The starting design is an 85-residue helical minibinder aimed at tRNA (guanine-N(7)-)-methyltransferase from Alphaproteobacteria.

Target: MDQGPKEQIGKTLYGRRKGKPLRAHLAQTYQEHYARLDIFGGMGPKPIDPVALFDQAGDLVLEVGFGGGEHLLARALEDPNSNFLGVEPFENGMAKMVRAVVAHNLTNIRLHEGDAREVLAHLPKGSLARAMVLYPDPWPKLRHHKRRFLQEDTLGAIAHCLRPGGLLQVASDIPDYISWVLRHQLHVPELSWQVDHAGCWHEAFPGWPGTRYEAKALRDGRKPCYLTFQRR

Starting binder: GIDEVLQELLEVAEEEIDEADLSDEDEKKARNFYQVAKTIINKYKGKLKKQELYFISFLFETVAYILGSEEIQELVEKLQEMIDQ

Modelled complex:
């Protein structure tokens, strides 16, 4: 539990919370299973004990804003010995993720429908091996930049939750967002941007099928950027 | 050296931003990135490490992208080669 001076983690959750009404089968699966998958047990935010959440020991990995869950699902299947926390405020994305968890009988994923700041505030210090923020809402208009999830306070909260040597991975195809992250990271000395040659920020993370993804982004006229920060 | 390339980047980018026919939004973005780079160069003078230099190079690369500037991009590439050495 963080017992330090006043901690200020983002104040307002922006972005879409709901889409079209859920189809009946999807809604039924969500209603039946979400509470048992919820990081907080279907209750309000409270201190998180990762050992109690999972049937196995393993590296703990957080994905913020997992959307429809395709990446989180793939990671959990590829690395069954790691434990995953997924956070998504969009009900329709959460419902798709819940269906995928049920369909694949996954036991190494827990979920939070809501603000990732709630999870970060209740995780034990140093409990994460890795945090991932992939293609976050870019909020491109200048007057909306304060809505961006990654800011000085959330970067600091992530750093607090990462163990020494743990990684924060950020991907975006919006250069303005990447520059914003790098600028704010300057004020978070606990994180070290891992950069050892020019252009490495265009190389996908290790184990990422970035070649196919890069080809798709290039066909759309965008070039993905990949940032890795290490907790000191 | 690197300091000369950084000063040339500052001069060329400011001039090109001033002369470019950009939308108001794109002009503000380019100026914001330019100003962040300028502030870092001035604030950390004598203390710039490779990580700061790579960040500065990315900021100017972003400015070059907004402007469609081959000249700034060539200077960015020159800077990046020097940092990699």
């Amino acid at each position: 539990m963080d017992q330090g001076p006043k901690e200020q983690i983002g104040k307002t959750l922006y972005g879409r919370r709901k889409g079209k009404p859920l189809r009946a089968h999807l809604a039924q699966t969500y209603q039946e299973h979400y509470a048992r998958l919820d990081i907080f047990g279907g209750m309000g935010p409270k201190p998180i004990d990762p050992v109690a959440l999972f049937d196995q020991a393993g590296d703990l990995v957080l994905e913020v804003g997992f959307g429809g869950g395709e990446h989180l699902l793939a990671r959990a299947l590829e690395d069954p010995n790691s434990n995953f926390l997924g956070v998504e405020p969009f009900e329709n994305g959460m419902a798709k993720m819940v269906r995928a968890v049920v369909a694949h009988n996954l036991t190494n994923i827990r979920l939070h429908e809501g603000d990732a700041r709630e999870v970060l505030a209740h995780l034990p210090k140093g409990s994460l091996a890795r945090a991932m923020v992939l293609y976050p809402d870019p909020w491109p208009k200048l007057r909306h930049h304060k809505r961006r999830f990654l800011q000085e306070d959330t970067l600091g909260a992530i750093a607090h939750c990462l163990r020494p040597g743990g990684l924060l991975q950020v991907a975006s195809d919006i250069p303005d967002y990447i520059s914003w992250v790098l600028r704010h990271q300057l004020h978070v000395p606990e994180l070290s941007w891992q950069v050892d040659h020019a252009g490495c920020w265009h190389e996908a993370f290790p184990g990422w099928p970035g070649t196919r993804y890069e080809a798709k982004a290039l066909r759309d006229g965008r070039k993905p950027c990949y940032l890795t920060f290490q907790r000191r | 050296g690197i300091d000369e390339v950084l000063q040339e980047l500052l001069e060329v980018a400011e001039e090109e931003i001033d002369e470019a026919d950009l939308s108001d939004e794109d002009e503000k973005k380019a100026r914001n990135f330019y100003q962040v780079a300028k502030t870092i160069i001035n604030k950390y003078k004598g203390k710039l490490k490779k990580q700061e230099l790579y960040f500065i190079s990315f900021l100017f690369e972003t400015v070059a992208y907004i402007l469609g500037s081959e000249e700034i991009q060539e200077l960015v590439e020159k800077l990046q080669e020097m940092i990699d050495q």

The binder's third helix supplies the main contacts, laying Tyr54, Phe55 and Phe58 against a largely hydrophobic target surface that includes Leu182, Leu186, Trp193 and Trp201. Its second helix reaches target Leu142, Asp176 and Arg183, and its fourth meets the target loop carrying His197 and Ala198. All structures and binding outcomes here are computed, not measured.

Every mutation is in the binder, and each variant is compared with the parent sequence, the best design up to that point.

## Variant 1

Asp84→Trp replaces the terminal residue, which touches target His197 and hydrogen-bonds to the Ala198 backbone. The mutation is predicted to be deleterious. No reliable binding mode emerges, perhaps because a bulky indole cannot reproduce that polar contact.

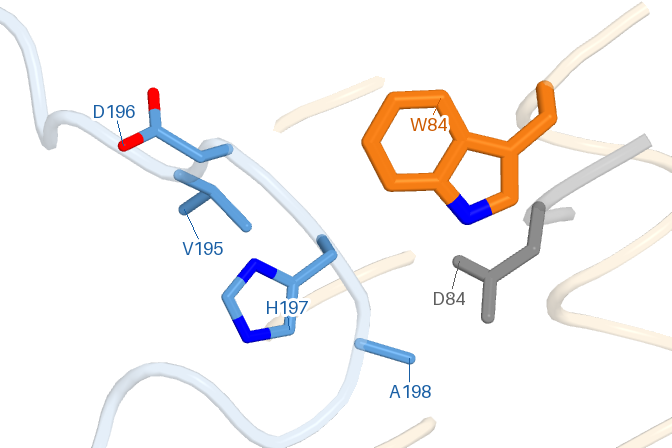
Asp84→Trp near target His197 and Ala198, with the old side chain gray, the new one orange and target residues blue. These views use one predicted model apiece and draw its polar contacts as dashes; the text goes by what most predictions agree on, which may be fewer bonds.

## Variant 2

Tyr54→Glu removes a ring nestled among target Trp193, Val195, His197, Ala198 and Trp201. This variant is a poorer predicted binder, and its placement is uncertain. A charged side chain probably covers this greasy surface badly.

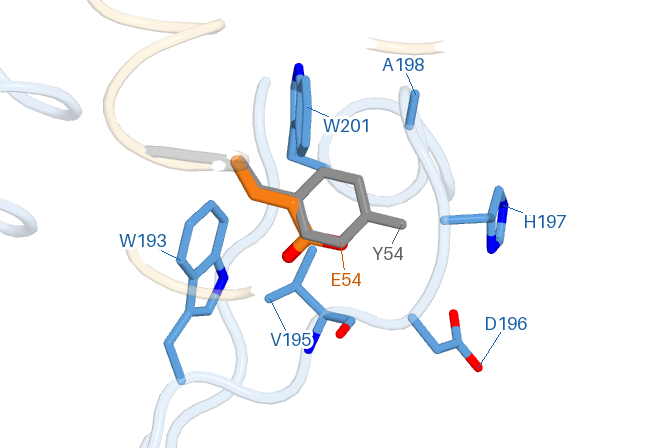
Tyr54→Glu overlaid on the parent's pose, near target Trp193, Val195 and Trp201.

## Variant 3

Glu25→Asp shortens a residue bonded to the target's Leu142 backbone, while Phe55→Glu replaces a ring against target Leu182, Arg183 and Leu186. The pair is expected to hurt. The complex is poorly defined; burying a charge beside leucines is a plausible cause, though neither mutation is isolated.

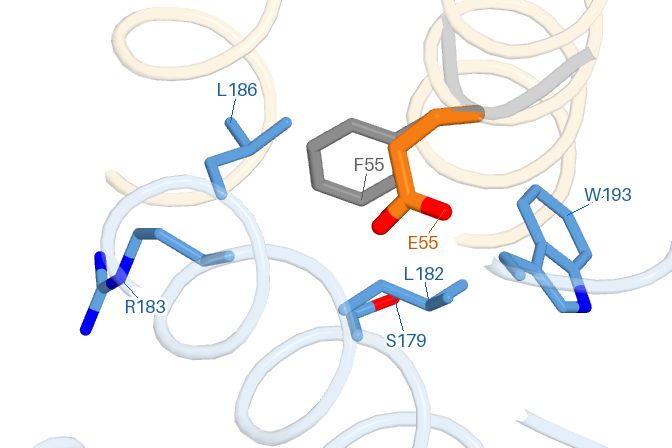
Phe55→Glu overlaid on the parent's pose, near target Leu182, Arg183 and Leu186.

## Variant 4

Leu59→Asn changes a residue that only grazes target Ser179. It is predicted to boost binding greatly. Asn59 hydrogen-bonds to that serine, and binder Glu61 gains a bond to target His202, although Val36 leaves target Arg183. An amide likely suits the serine hydroxyl better than a hydrocarbon does. Asn59 joins the parent sequence.

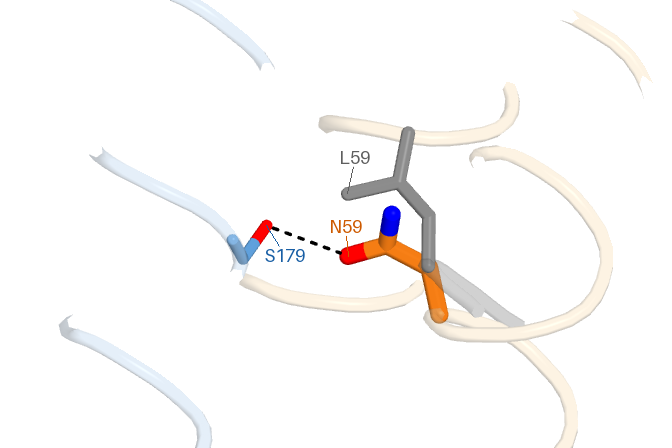
Leu59→Asn beside target Ser179.

## Variant 5

Phe55→Gln replaces the ring now covering target Ser179, Leu182, Arg183 and Leu186. The result is expected to be a weaker binder. Gln55 still touches Leu182 and bonds to the target backbone there and at Arg183, while binder Val36 regains Arg183. Those gains apparently cannot repay the lost nonpolar cover over Leu186.

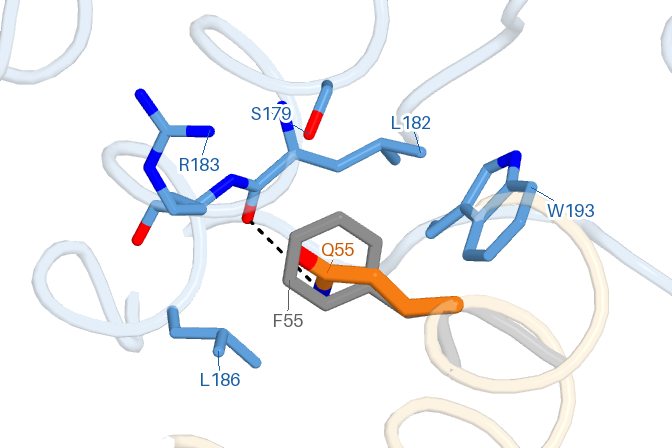
Phe55→Gln near target Leu182, Arg183 and Leu186.

## Variant 6

Tyr54→Lys and Phe55→Tyr alter the rings against target Trp193 and Leu182, respectively. They come with Ser57→Gln and Thr62→Asp, at positions skimming target Trp201 and Pro175. Together they are predicted to be strongly deleterious. The binder finds no dependable placement, possibly because so much polarity enters a hydrophobic face.

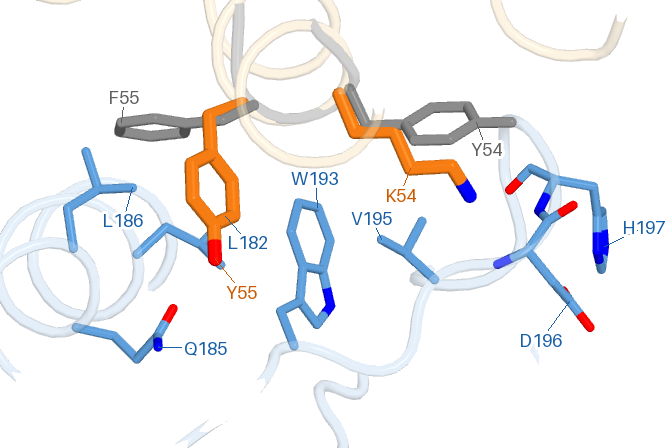
Phe55→Tyr and Tyr54→Lys overlaid on the parent's pose, near target Leu182, Leu186 and Trp193.

## Variant 7

Phe33→Ala removes a ring against target Pro175, Asp176 and Ser179, and Phe55→Glu removes the one over the target leucines. Glu52→Lys and Tyr65→Glu change light contacts with target Leu186 and Gly221. This is a much poorer predicted binder.

Ala33 has no lasting contact, and Glu55 keeps only Leu182 and a backbone bond to Arg183. Lys52 reaches Leu186 and binder Glu61 bonds to target Trp201, but losing both rings probably outweighs these gains.

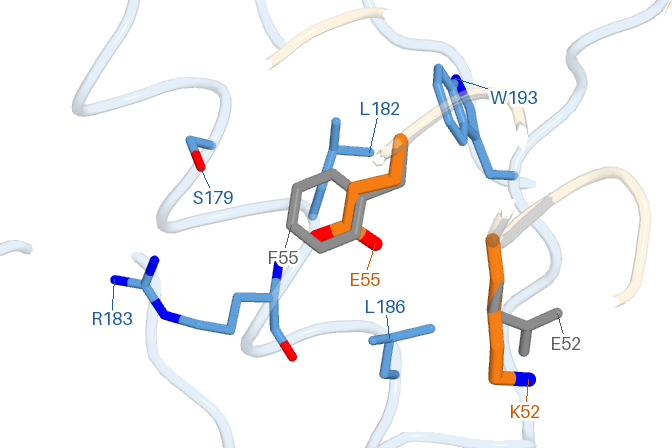
Phe55→Glu and Glu52→Lys near target Leu182, Arg183 and Leu186.

## Variant 8

Gln51→Asp shortens a residue that lies against target Trp193 and hydrogen-bonds to its backbone and to Ser192. The change is predicted to diminish binding. Asp51 merely brushes target Trp193 and Val195, and a negative charge may be unwelcome beside these nonpolar groups.

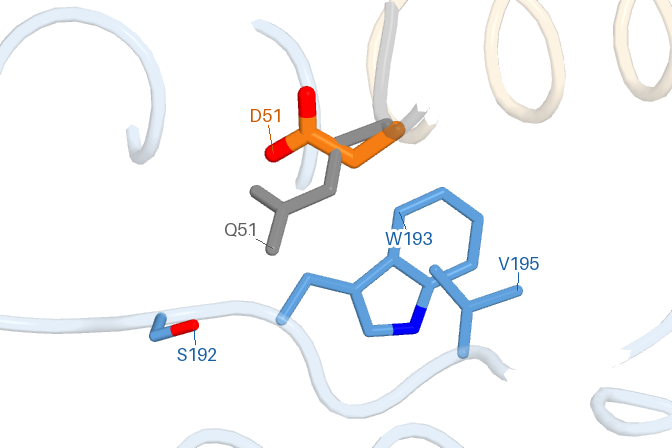
Gln51→Asp near target Ser192, Trp193 and Val195.

## Variant 9

Asn32→Asp and Phe33→Tyr alter residues that respectively bond to and rest against target Asp176. Gln51→Asp and Tyr54→Leu alter two contacts with target Trp193. The combination is expected to hurt badly.

Asp32 loses its bond, plausibly through repulsion between acids, although Tyr33 makes one to Asp176. Leu54 loses Trp193, Asp51 hardly reaches it, and binder Glu61 releases target His202. Renewed contacts around target Leu142 do not appear to compensate.

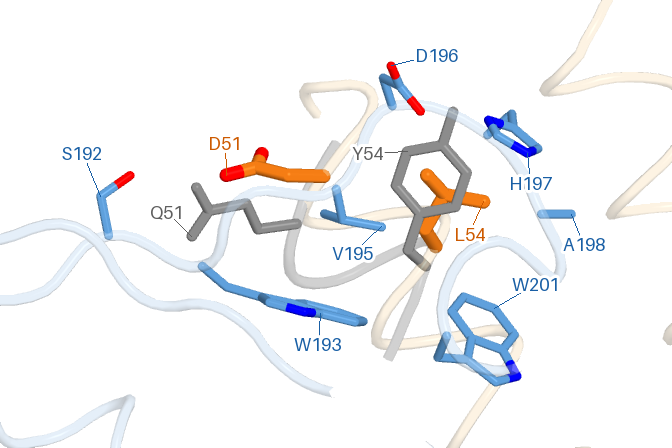
Tyr54→Leu and Gln51→Asp near target Trp193, Val195 and Trp201.

## Variant 10

Glu52→Leu replaces an acid at the fringe of target Leu186, and Phe55→Leu trims the ring spanning target Ser179, Leu182, Arg183 and Leu186. The pair is predicted to be beneficial.

Both new leucines press against Leu186, and Leu55 also holds Leu182. Binder Val36 returns to target Arg183, while Gln51 loses its bond to target Ser192. Better hydrophobic enclosure of Leu186 is a likely explanation, though the credit cannot be divided. Both mutations enter the parent sequence.

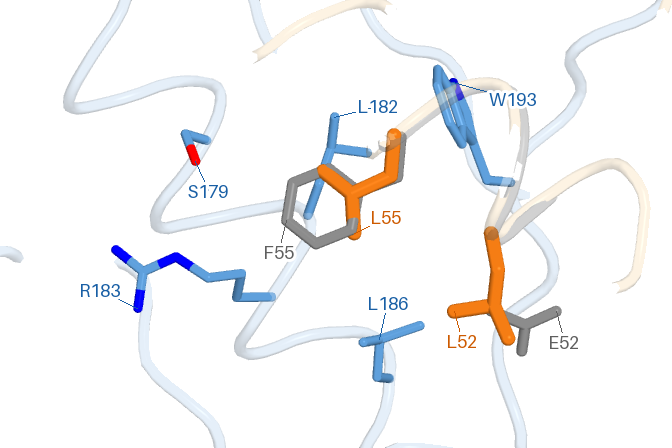
Phe55→Leu and Glu52→Leu near target Leu182 and Leu186.

## Variant 11

Asn32→His and Val36→Gln change the contacts with target Asp176 and Arg183, while Gln51→Leu and Tyr54→Lys change those around target Trp193. This variant is expected to be a far weaker binder. Its binding mode is unresolved, but the outcome fits the earlier trouble with charge at binder position 54.

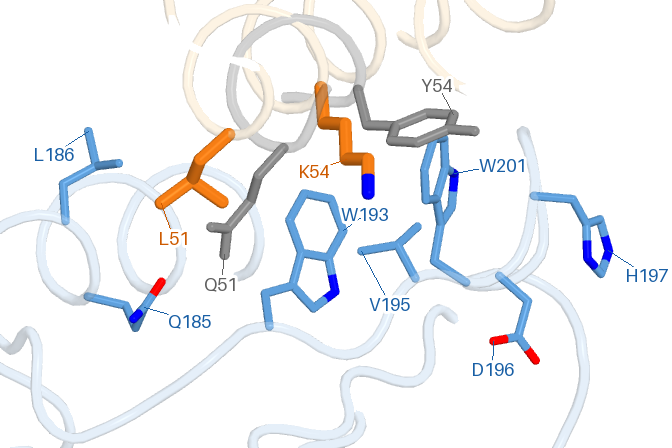
Tyr54→Lys and Gln51→Leu near target Trp193, Val195 and Trp201.

## Variant 12

Glu74→Ser changes a fourth-helix residue with no persistent target contact. It is predicted to be neutral. Ser74 also stays clear of the target, which probably explains the indifference, and the parent keeps Glu74.

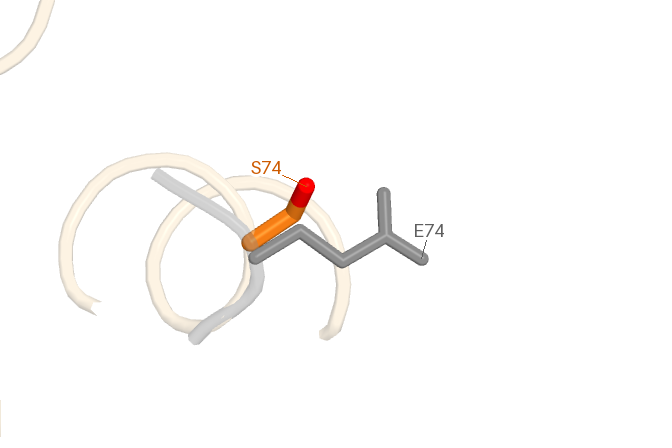
Glu74→Ser, with no target residue close enough to draw.

## Variant 13

Gln51→Val and Leu52→Gln replace residues against target Trp193 and Leu186. Tyr65→Glu alters a faint contact with target Gly221, and Asp84→Asn removes the acid bonded to the target's Ala198 backbone. The set is predicted to diminish binding sharply.

Val51 touches both Trp193 and Leu186, and binder Tyr44 also reaches Leu186. However, Gln52 largely withdraws, Glu65 loses contact and Asn84 makes no backbone bond, any of which may contribute.

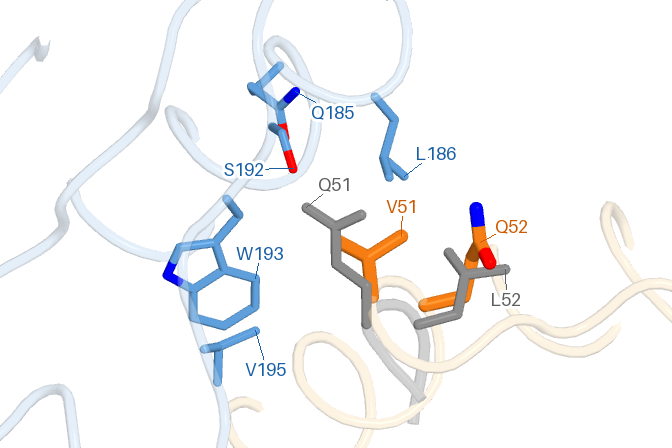
Gln51→Val and Leu52→Gln near target Leu186 and Trp193.

## Variant 14

Asp84→Leu alone replaces the acid that sits against target His197 and Ala198 and bonds to the latter's backbone. It gives a much poorer predicted binder. Leu84 only skims target Asp196 and His197, and the bond from binder Glu61 to target His202 disappears. Alongside the Trp and Asn results, this suggests the carboxylate helps secure this end of the binder.

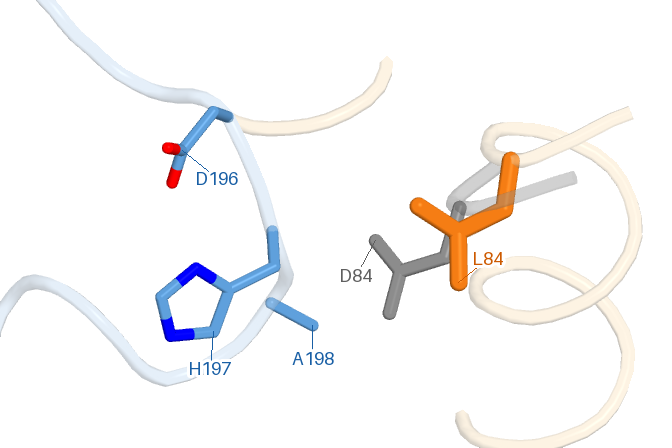
Asp84→Leu near target Asp196, His197 and Ala198.

## Variant 15

Gln51→Ser shrinks a contact with target Trp193, and Leu55→Phe restores the ring at a position touching target Leu182 and Leu186. The predicted effect is neutral. Ser51 has little contact, whereas Phe55 extends to target Ser179 and Arg183. Either both are tolerated or their effects cancel, and neither is kept.

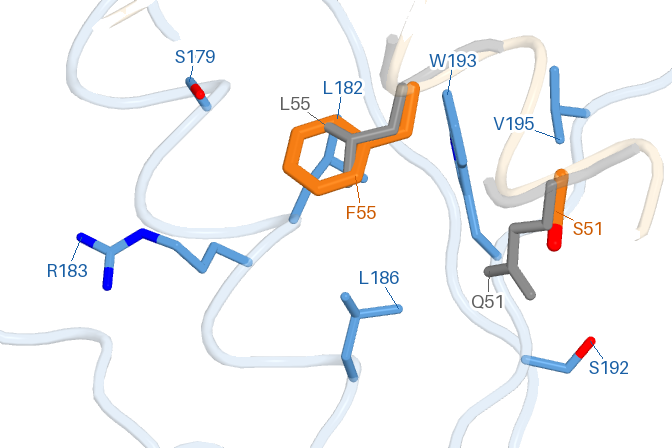
Leu55→Phe and Gln51→Ser near target Leu182, Leu186 and Trp193.

## Variant 16

Phe33→Tyr adds a hydroxyl to the ring resting on target Pro175 and Asp176. This is predicted to be strongly deleterious. Tyr33 keeps both contacts and even adds a bond to the Asp176 backbone, so the contacts do not explain the drop.

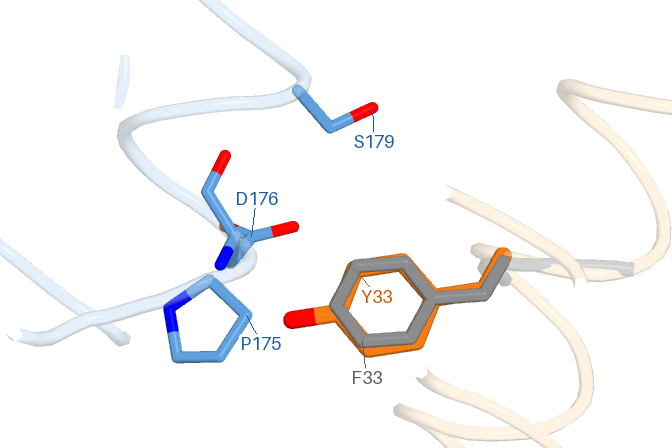
Phe33→Tyr near target Pro175, Asp176 and Ser179.

## Variant 17

Gln51→Ile and Tyr54→Leu alter the contacts around target Trp193. Glu61→Ser replaces the partner of target His202, and Gln80→Phe enlarges a residue against target Ala198. The variant is expected to be a much weaker binder.

The binder shifts, with Phe80 spreading along the target loop from Val195 to Ala198 and Ile51 reaching target Leu186. Leu54 keeps only Trp193 and Val195, Ser61 trades the His202 bond for contact with target Trp201, and binder Asp84 loses its backbone bond. The added hydrophobic contact seemingly cannot replace these anchors.

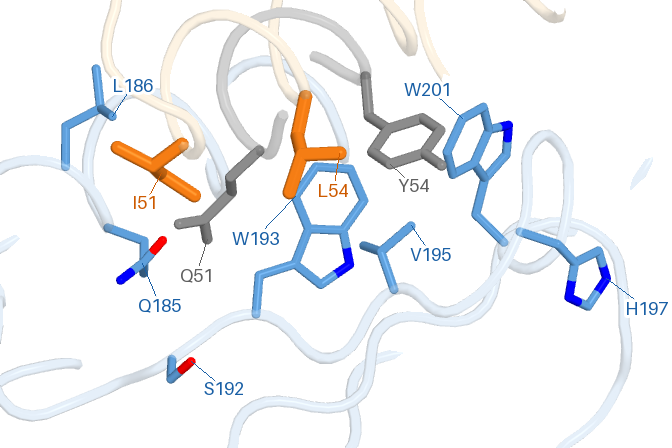
Tyr54→Leu and Gln51→Ile near target Trp193, Val195 and Trp201.

## Variant 18

Val36→Ile and Ile40→Leu change residues that respectively rest on and graze target Arg183. Thr62→Asn changes a contact with target Pro175, and Ile72→Val a position without stable target contact. Together they are expected to help.

Ile36 and Asn62 keep the same partners, Leu40 lightly touches target Leu186, and binder Gln51 gains target Val195. A subtly better fit is possible, but the contacts single out no cause. All four are kept.

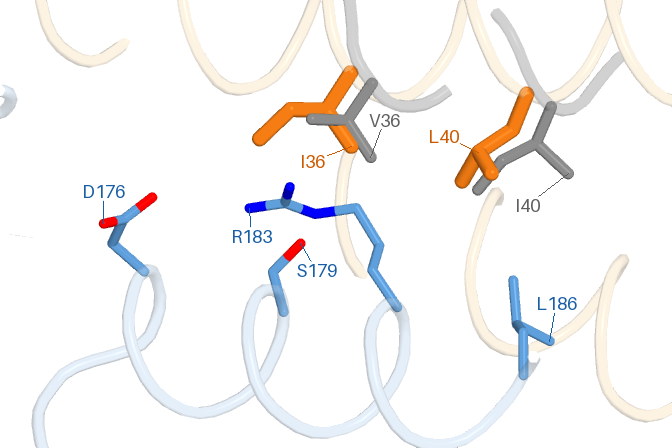
Val36→Ile and Ile40→Leu near target Arg183 and Leu186.

## What the target wants

Variant 18 is the best design overall, a far better predicted binder than the start, with a confidently modelled interface. It carries Ile36, Leu40, Leu52, Leu55, Asn59, Asn62 and Val72.

Final binder: GIDEVLQELLEVAEEEIDEADLSDEDEKKARNFYQIAKTLINKYKGKLKKQLLYLISFNFENVAYILGSEEVQELVEKLQEMIDQ

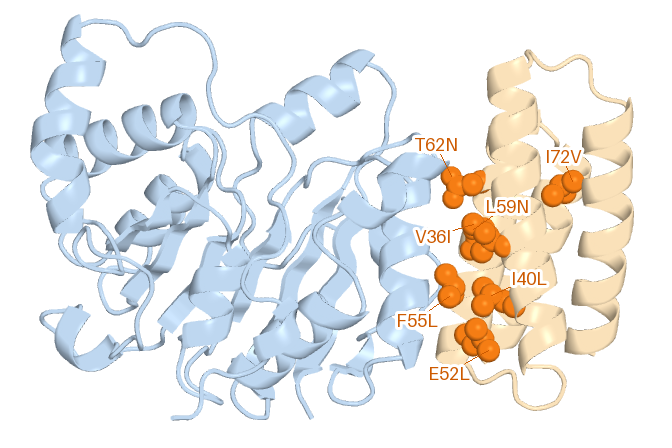
The final complex, with the target pale blue, the binder pale orange and side chains that differ from the start as orange spheres.

The predictions favor a hydrophobic center. That means binder Tyr54 against target Trp193, Val195 and Trp201, with Leu52 and either Leu or Phe at 55 over the target's Leu182 and Leu186 patch. Binder Phe58, never mutated, lies against target Ile178, Trp201 and Cys225. Binder Phe33 is preferred beside target Pro175, and an aliphatic residue at 36 fits against target Arg183.

Around that center, they favor specific polar pairs, most clearly binder Asn59 with target Ser179 and binder Asp84 with the target's Ala198 backbone. Binder Asn32 and Glu61 also bond to target Asp176 and His202, though neither is tested alone.

The changes to avoid, by these predictions, are charge at binder position 54, Glu or Gln at 55, Asp at 51, Tyr at 33 and loss of the acid at 84. An extra hydrogen bond is not enough by itself, and seems most useful where it gives a polar target group a partner without sacrificing hydrophobic cover.